The target was a bacterial toxin of the RelE/ParE family, from a type II toxin-antitoxin system. Its site comprised an extended stretch near the N terminus, including a short strand, and a neighbouring helical surface bearing several hydrophobic side chains.

Target sequence: MQQRPQHLDLAMTYSAYREIEMVPQDAVEHVSQAILALADDPCPEGAVMLEDARGCYYLAVDGWYILYHLSEGMDSLTILGVLDGPEHTVH

The binder was a 116-residue nanobody with this starting sequence: EVQLVESGGGLVQPGRSLTLSCAASGFTKSPFNVGWYRQAPGKQRELVAAILLGTPVYADSVKGRFTISRDNAKNSIYLQMNSLRPEDTALYYCAANVYEEYKTYWGQGTQVTVSS

The two are predicted to dock like this:
């Protein structure tokens, strides 16, 4: 029986705002879709839990890494960053 | 106080169009995310369309048929729904997020029923 709440409150840090501006036009829709989908399903296939940072996860989308935190009650989700991968460093 | 009020729902025949409106009030700053979700009986709420930091995003099931838009001067968010199908039958909710607040604002919902 599914017991999970329907939609997590979505929050975003200021640094994540700025990092999304660096996402190229050909990836920004897919990255944005993934961010919004996390509020409905915070542990999708492919999400990786960070062992050294309690409650933090990342999800890779088109070579971009969405870093996020889930609150202990799983009622809110905060986008902490949107980072280019090591192979695709942006300057 | 922030409030979101949806309107424009109703009963329509398959293949017809509807426009949903969401009137926003009480915002002191523009939301970074605005969107439409829907929930059919017995199903989970799902994203329909959103504008995240100016980027429109659509569920695959509505791409090409629905268009989200935003009129900042009127503090309103719209969903133009064309080529409606029975599968689009649901309670449609407006939602918004403001970057200084760690919460999602929701409207009360407006019912869309697509049936012969």
């Amino acid at each position: 029986m599914q017991q999970r709440p329907q939609h997590l409150d979505l929050a975003m840090t200021y640094s994540a705002y700025r990092e999304i501006e660096m996402v190229p036009q050909d990836a920004v829709e897919h990255v944005s879709q993934a961010i919004l989908a996390l509020a409905d399903d915070p542990c999708p296939e492919g999400a990786v839990m960070l062992e050294d940072a309690r409650g933090c996860y990342y999800l890779a989308v088109d070579g971009w890494y969405i870093l996020y935190h889930l609150s202990e009650g799983m009622d809110s989700l905060t986008i902490l960053g949107v980072l280019d991968g090591p192979e695709h460093t942006v300057h | 106080e922030v409030q979101l009020v949806e309107s424009g729902g109703g009963l329509v025949q398959p293949g017809r169009s509807l426009t949903l409106s969401c009137a926003a009030s009480g915002f002191t700053k523009s939301p970074f995310n605005v969107g439409w979700y829907r929930q059919a009986p017995g199903k989970q709420r799902e994203l329909v369309a959103a504008i995240l930091l100016g980027t429109p995003v659509y569920a695959d099931s509505v791409k090409g048929r629905f268009t989200i838009s935003r009129d900042n001067a009127k503090n309103s968010i719209y969903l133009q729904m064309n080529s409606l199908r029975p599968e689009d039958t649901a309670l449609y909710y407006c939602a918004a997020n403001v970057y200084e607040e760690y919460k999602t604002y929701w409207g009360q919902g407006t019912q869309v029923t697509v049936s012969s």

All structures and binding outcomes described here were predicted by computation, and none was measured. Residues are numbered sequentially along each chain, not by an antibody scheme.

In the starting model, the binder's second complementarity-determining region (CDR2) lay against the helical surface, from target Tyr17 to Leu36. CDR1 and CDR3 met the strand at target Asp9 to Met12, while binder framework residues Tyr37 and Trp106 contacted target His7. Each variant carried one replacement in the binder and was compared with the current lead, the best design up to that point.

Relative to the starting design, changing asparagine 97 to glutamine was predicted to strongly disfavor complex formation. Asn97, in CDR3, had rested against target Leu10 and hydrogen-bonded to its backbone. Glutamine carries the same amide one methylene farther out, which may have been too long a reach, but the variant could not be placed reliably on the target, leaving its contacts unknown. The starting design remained the lead.

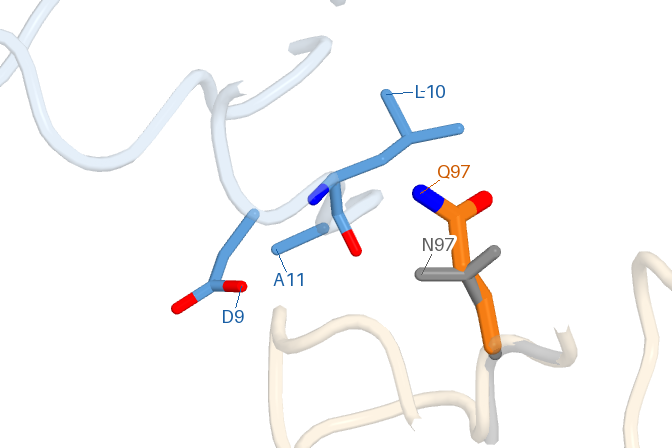
Asparagine 97 to glutamine, overlaid on the earlier design's pose near target Asp9, Leu10 and Ala11, with the old side chain gray, the new one orange and target residues blue. In every panel, a dashed line is a polar contact in that particular model; the description keeps to bonds found in a majority of the models.

The leucine 53 to valine variant was expected to gain substantial affinity. In CDR2, Leu53 had contacted target Tyr17 and Ile20, and valine kept both while adding Met12 and Glu21. The shorter, β-branched side chain probably let the loop settle closer to the helix. Although binder Thr104 lost its contact with target His7 and its hydrogen bond to the Leu10 backbone, this variant became the current lead.

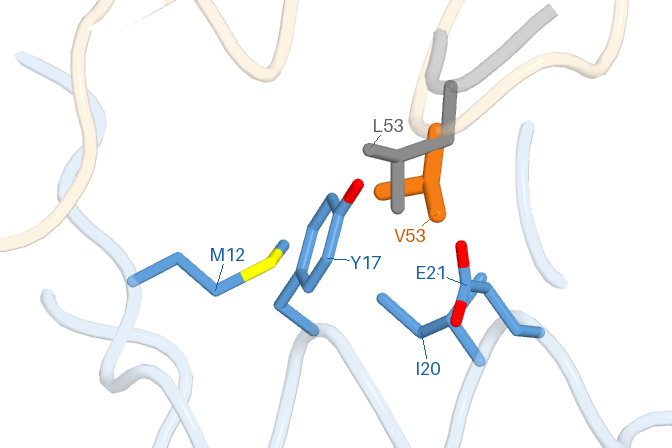
Leucine 53 to valine, with target Met12, Tyr17, Ile20 and Glu21.

With tyrosine 102 changed to proline, the modelled association improved. The CDR3 tyrosine had lain against target Ala11 and Thr78, whereas proline only grazed Asp9, Ala11 and Ser76. Binder Thr104 regained its hydrogen bond to the target Leu10 backbone and gave up one to Asp9. Since direct contact decreased, the benefit may have come from proline restraining the loop in a shape suited to the strand. Pro102 was carried forward.

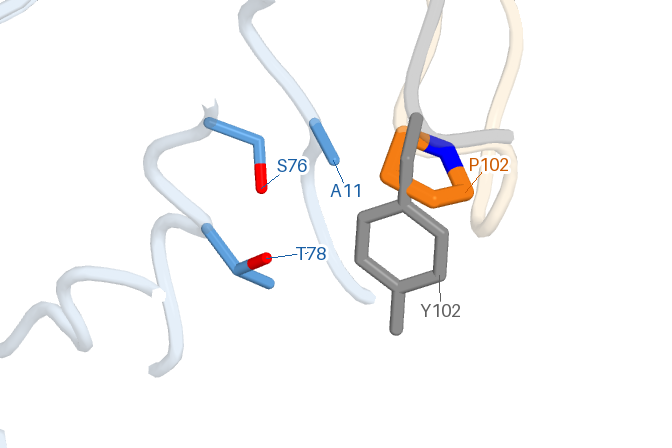
Tyrosine 102 to proline, with target Ala11, Ser76 and Thr78.

Against the current lead, changing threonine 55 to isoleucine was computed to strongly disfavor complex formation. Thr55, in CDR2, had touched target Val28, Glu29 and Ser32. Isoleucine lost the Glu29 contact, and binder Asn97 no longer packed against target Leu10. A small hydroxyl-bearing residue plausibly suited this partly polar patch better than a larger hydrocarbon. Thr55 was retained.

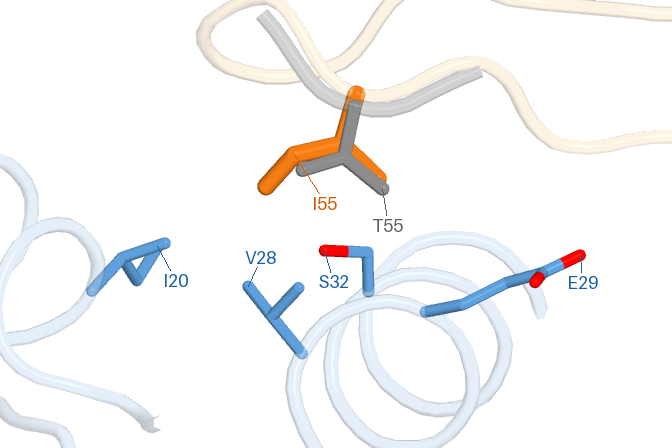
Threonine 55 to isoleucine, with target Ile20, Val28, Glu29 and Ser32.

The valine 53 to methionine variant was predicted to lose much of its affinity. Both residues contacted target Tyr17 and Ile20 in this comparison, and only the contact between binder Ala50 and target Leu36 disappeared, so the contacts explained little. Together with the leucine result, the loss suggested that this position needed compactness as well as hydrophobicity. Valine stayed.

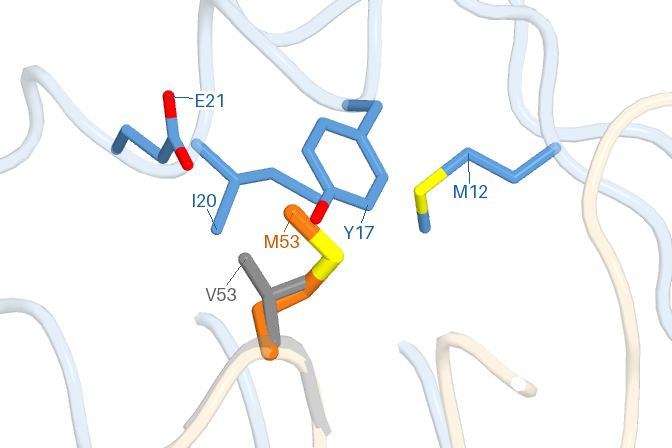
Valine 53 to methionine, with target Met12, Tyr17, Ile20 and Glu21.

With glutamate 100 changed to serine, the predicted association held. Glu100, in CDR3, had formed a backbone-to-backbone hydrogen bond with target Met12, contacted Thr13 and hydrogen-bonded to the Tyr14 backbone. Serine preserved only the bond to Met12, and binder Ala50 and Thr55 also shed some helix contacts. The glutamate side chain therefore appeared dispensable, but without a gain the lead was unchanged.

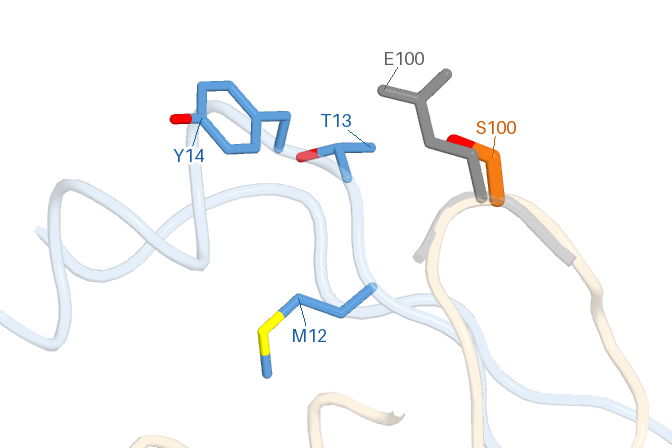
Glutamate 100 to serine, with target Met12, Thr13 and Tyr14.

Relative to the current lead, changing phenylalanine 32 to valine strongly disfavored complex formation in the prediction. The CDR1 ring had spanned target Leu10, Ala11 and Met12, whereas valine reached only Tyr17. Binder Val53 picked up target Glu21, and binder Ala50 lost target Leu36. Valine was probably too small to cover the strand, and Phe32 was kept.

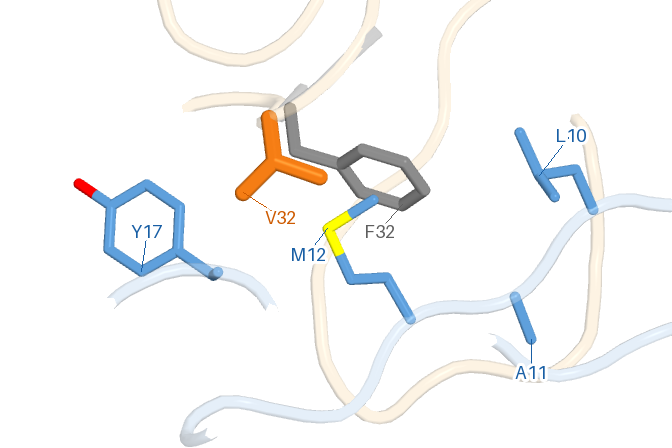
Phenylalanine 32 to valine, with target Leu10, Ala11, Met12 and Tyr17.

The asparagine 97 to glutamine variant, now made alongside Val53 and Pro102, was expected to lose substantial affinity. Glutamine kept both the packing on target Leu10 and the hydrogen bond to its backbone. However, binder Thr104 exchanged its own bond to that backbone for one to target Asp9, and binder Leu47 and Ala50 both parted from target Leu36. Accommodating the longer amide apparently disturbed the fit elsewhere, and it was not adopted.

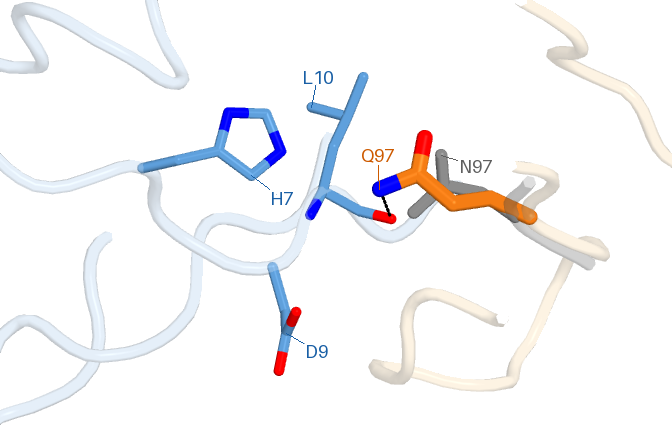
Asparagine 97 to glutamine, with target His7, Asp9 and Leu10.

With tyrosine 99 changed to leucine, the computed association improved. Tyr99, in CDR3, had contacted target Tyr17 alone, while leucine engaged both Tyr17 and Met12. A smaller aliphatic side chain may have fitted better into the hydrophobic junction of strand and helix. Leu99 joined Val53 and Pro102 in the current lead.

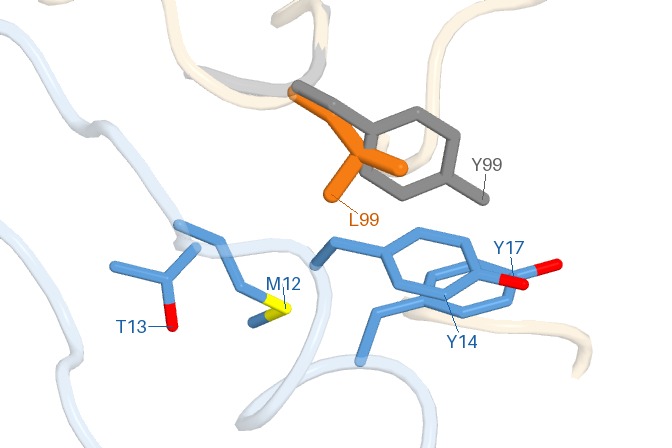
Tyrosine 99 to leucine, with target Met12, Thr13, Tyr14 and Tyr17.

Compared with that lead, changing asparagine 97 to methionine was predicted to strongly disfavor complex formation. Methionine still touched target Leu10 but lacked the amide that had bonded to its backbone. Binder Thr104 also traded its bond to that backbone for one to target Asp9, and binder Ala50 lost target Leu36. Hydrophobic contact seemed a poor substitute for polar pairing with the strand, so Asn97 stayed.

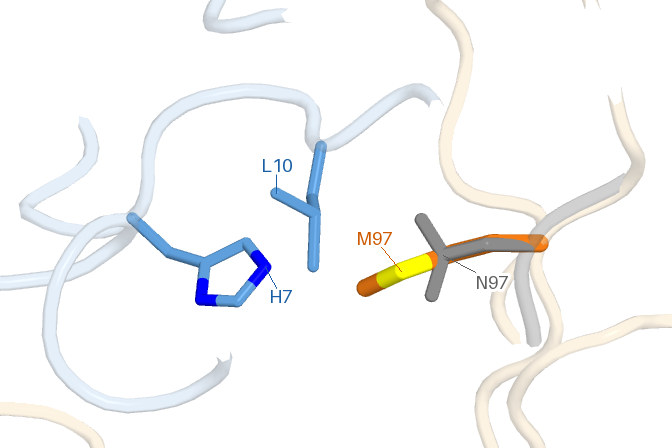
Asparagine 97 to methionine, with target His7 and Leu10.

The asparagine 97 to arginine variant was expected to lose affinity. Arginine stayed against target Leu10 but hydrogen-bonded to His7 instead of the Leu10 backbone. Binder Phe32 lost target Leu10 and Ala11, binder Ala50 lost target Leu36, and binder Thr104 gained a bond to target Asp9. The His7 bond may have partly offset the cost of the added bulk, but the variant was set aside.

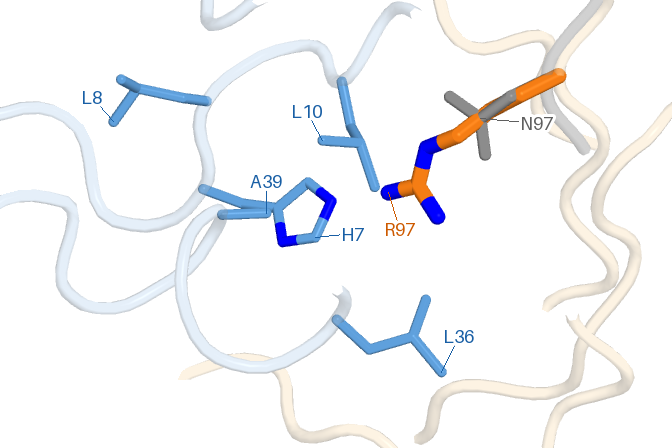
Asparagine 97 to arginine, with target His7, Leu8, Leu10, Leu36 and Ala39.

With valine 57 changed to glutamine, the modelled association deteriorated. This CDR2 position kept its contacts with target Ser32, Gln33 and Leu36 and even added a hydrogen bond to the Glu29 backbone, so the contacts did not account for the result. One possibility was that confining a flexible, polar side chain beside target Leu36 cost more than the bond returned. Val57 was retained.

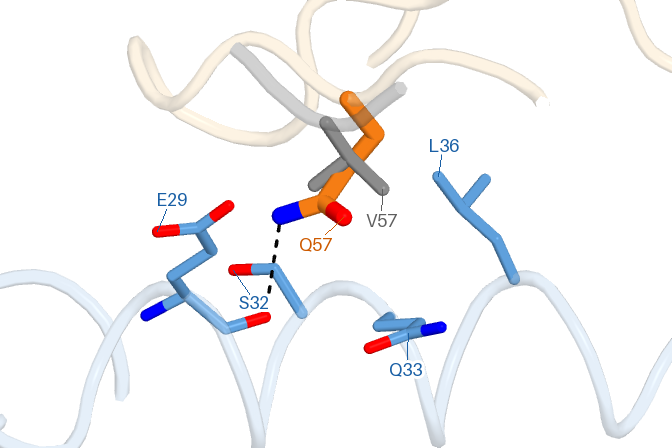
Valine 57 to glutamine, with target Glu29, Ser32, Gln33 and Leu36.

Relative to the current lead, changing glutamate 100 to glycine was computed to leave complex formation essentially unaffected. Glycine made only glancing contact with target Met12, giving up the hydrogen bonds to the Met12 and Tyr14 backbones and the contact with Thr13. Even the main-chain bond that serine had preserved thus seemed to bring little net benefit. The lead kept Glu100.

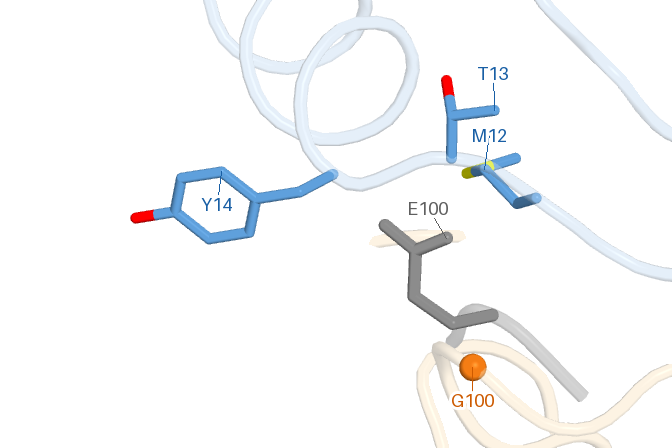
Glutamate 100 to glycine, with target Met12, Thr13 and Tyr14.

The lysine 103 to arginine variant was predicted to keep about the affinity of the current lead. Both CDR3 residues merely brushed target Asp9 and Leu10, consistent with a peripheral position where one long, positive side chain could stand in for another. Lys103 remained.

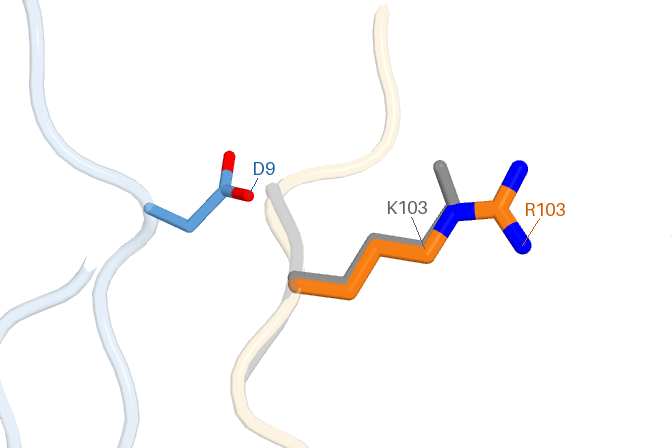
Lysine 103 to arginine, with target Asp9.

With asparagine 97 changed to isoleucine, the predicted association deteriorated sharply. Isoleucine touched target Leu10 without bonding to its backbone. As with arginine, binder Phe32 lost target Leu10 and Ala11, binder Ala50 lost target Leu36, and binder Thr104 gained a bond to target Asp9. A branched, nonpolar residue probably both left the strand unpartnered and displaced the ring of binder Phe32. The replacement was discarded.

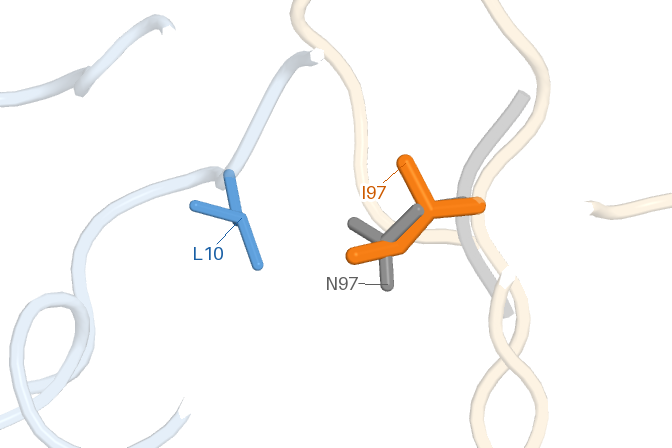
Asparagine 97 to isoleucine, with target Leu10.

Against the current lead, changing asparagine 33 to tyrosine disfavored complex formation in the model. Asn33, in CDR1, had scarcely reached target Leu10 and Leu36. Tyrosine packed against Leu36, but binder Ala50 lost that same partner, and binder Thr104 switched a hydrogen bond from the target Leu10 backbone to Asp9. The ring seemingly made its contact at the expense of existing ones, and Asn33 was kept.

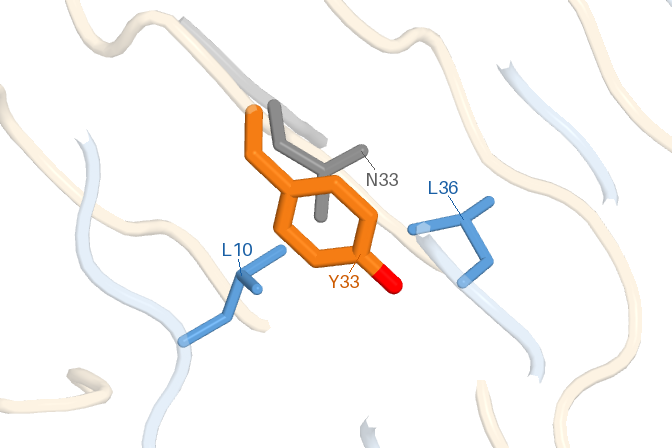
Asparagine 33 to tyrosine, with target Leu10 and Leu36.

The phenylalanine 32 to valine variant, made this time with Leu99 present, was expected to lose affinity. Phenylalanine had covered target Leu10, Ala11, Met12 and Tyr17, of which valine retained only Tyr17. Binder Leu52 gained a contact with target Met12, perhaps one reason the penalty was milder than before. Phe32 again stayed.

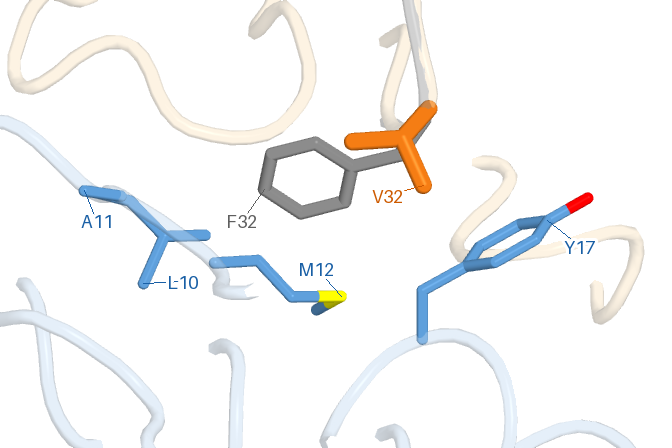
Phenylalanine 32 to valine, with target Leu10, Ala11, Met12 and Tyr17.

The best design overall combined leucine 53 to valine, tyrosine 102 to proline and tyrosine 99 to leucine. It was predicted to bind far better than the starting design, and its interface was modelled with confidence.

Final sequence: EVQLVESGGGLVQPGRSLTLSCAASGFTKSPFNVGWYRQAPGKQRELVAAILVGTPVYADSVKGRFTISRDNAKNSIYLQMNSLRPEDTALYYCAANVLEEPKTYWGQGTQVTVSS

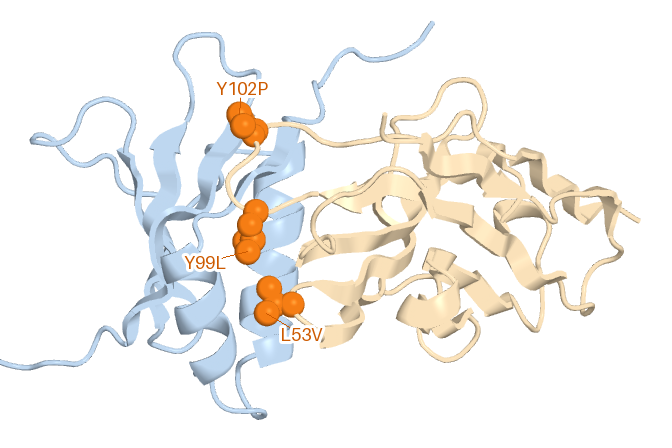
The whole final complex, with the target pale blue, the binder pale orange and the side chains that differ from the start shown as orange spheres.

Taken together, the predictions favored a binder that paired with the target's strand through short polar side chains and covered the adjoining hydrophobic surface with closely fitting nonpolar ones. At the strand, this meant binder Asn97 and Thr104 bonding to the target Leu10 backbone, the large ring of binder Phe32 lying across target Leu10 to Met12, and proline rather than tyrosine at binder position 102. Around target Met12, Tyr17 and Ile20, the preferred binder residues were the aliphatic Val53 and Leu99. Along the helix from target Val28 to Leu36, they were the small, polar Thr55 and the nonpolar Val57.

Binder positions 100 and 103 tolerated the replacements tried. The predictions argued against longer or nonpolar residues at binder position 97, longer chains at 53, isoleucine at 55, glutamine at 57, a bulky ring at 33 and loss of the ring at 32. A new contact or hydrogen bond did not by itself signal better predicted binding, particularly when existing contacts with target Leu10 or Leu36 were lost along the way.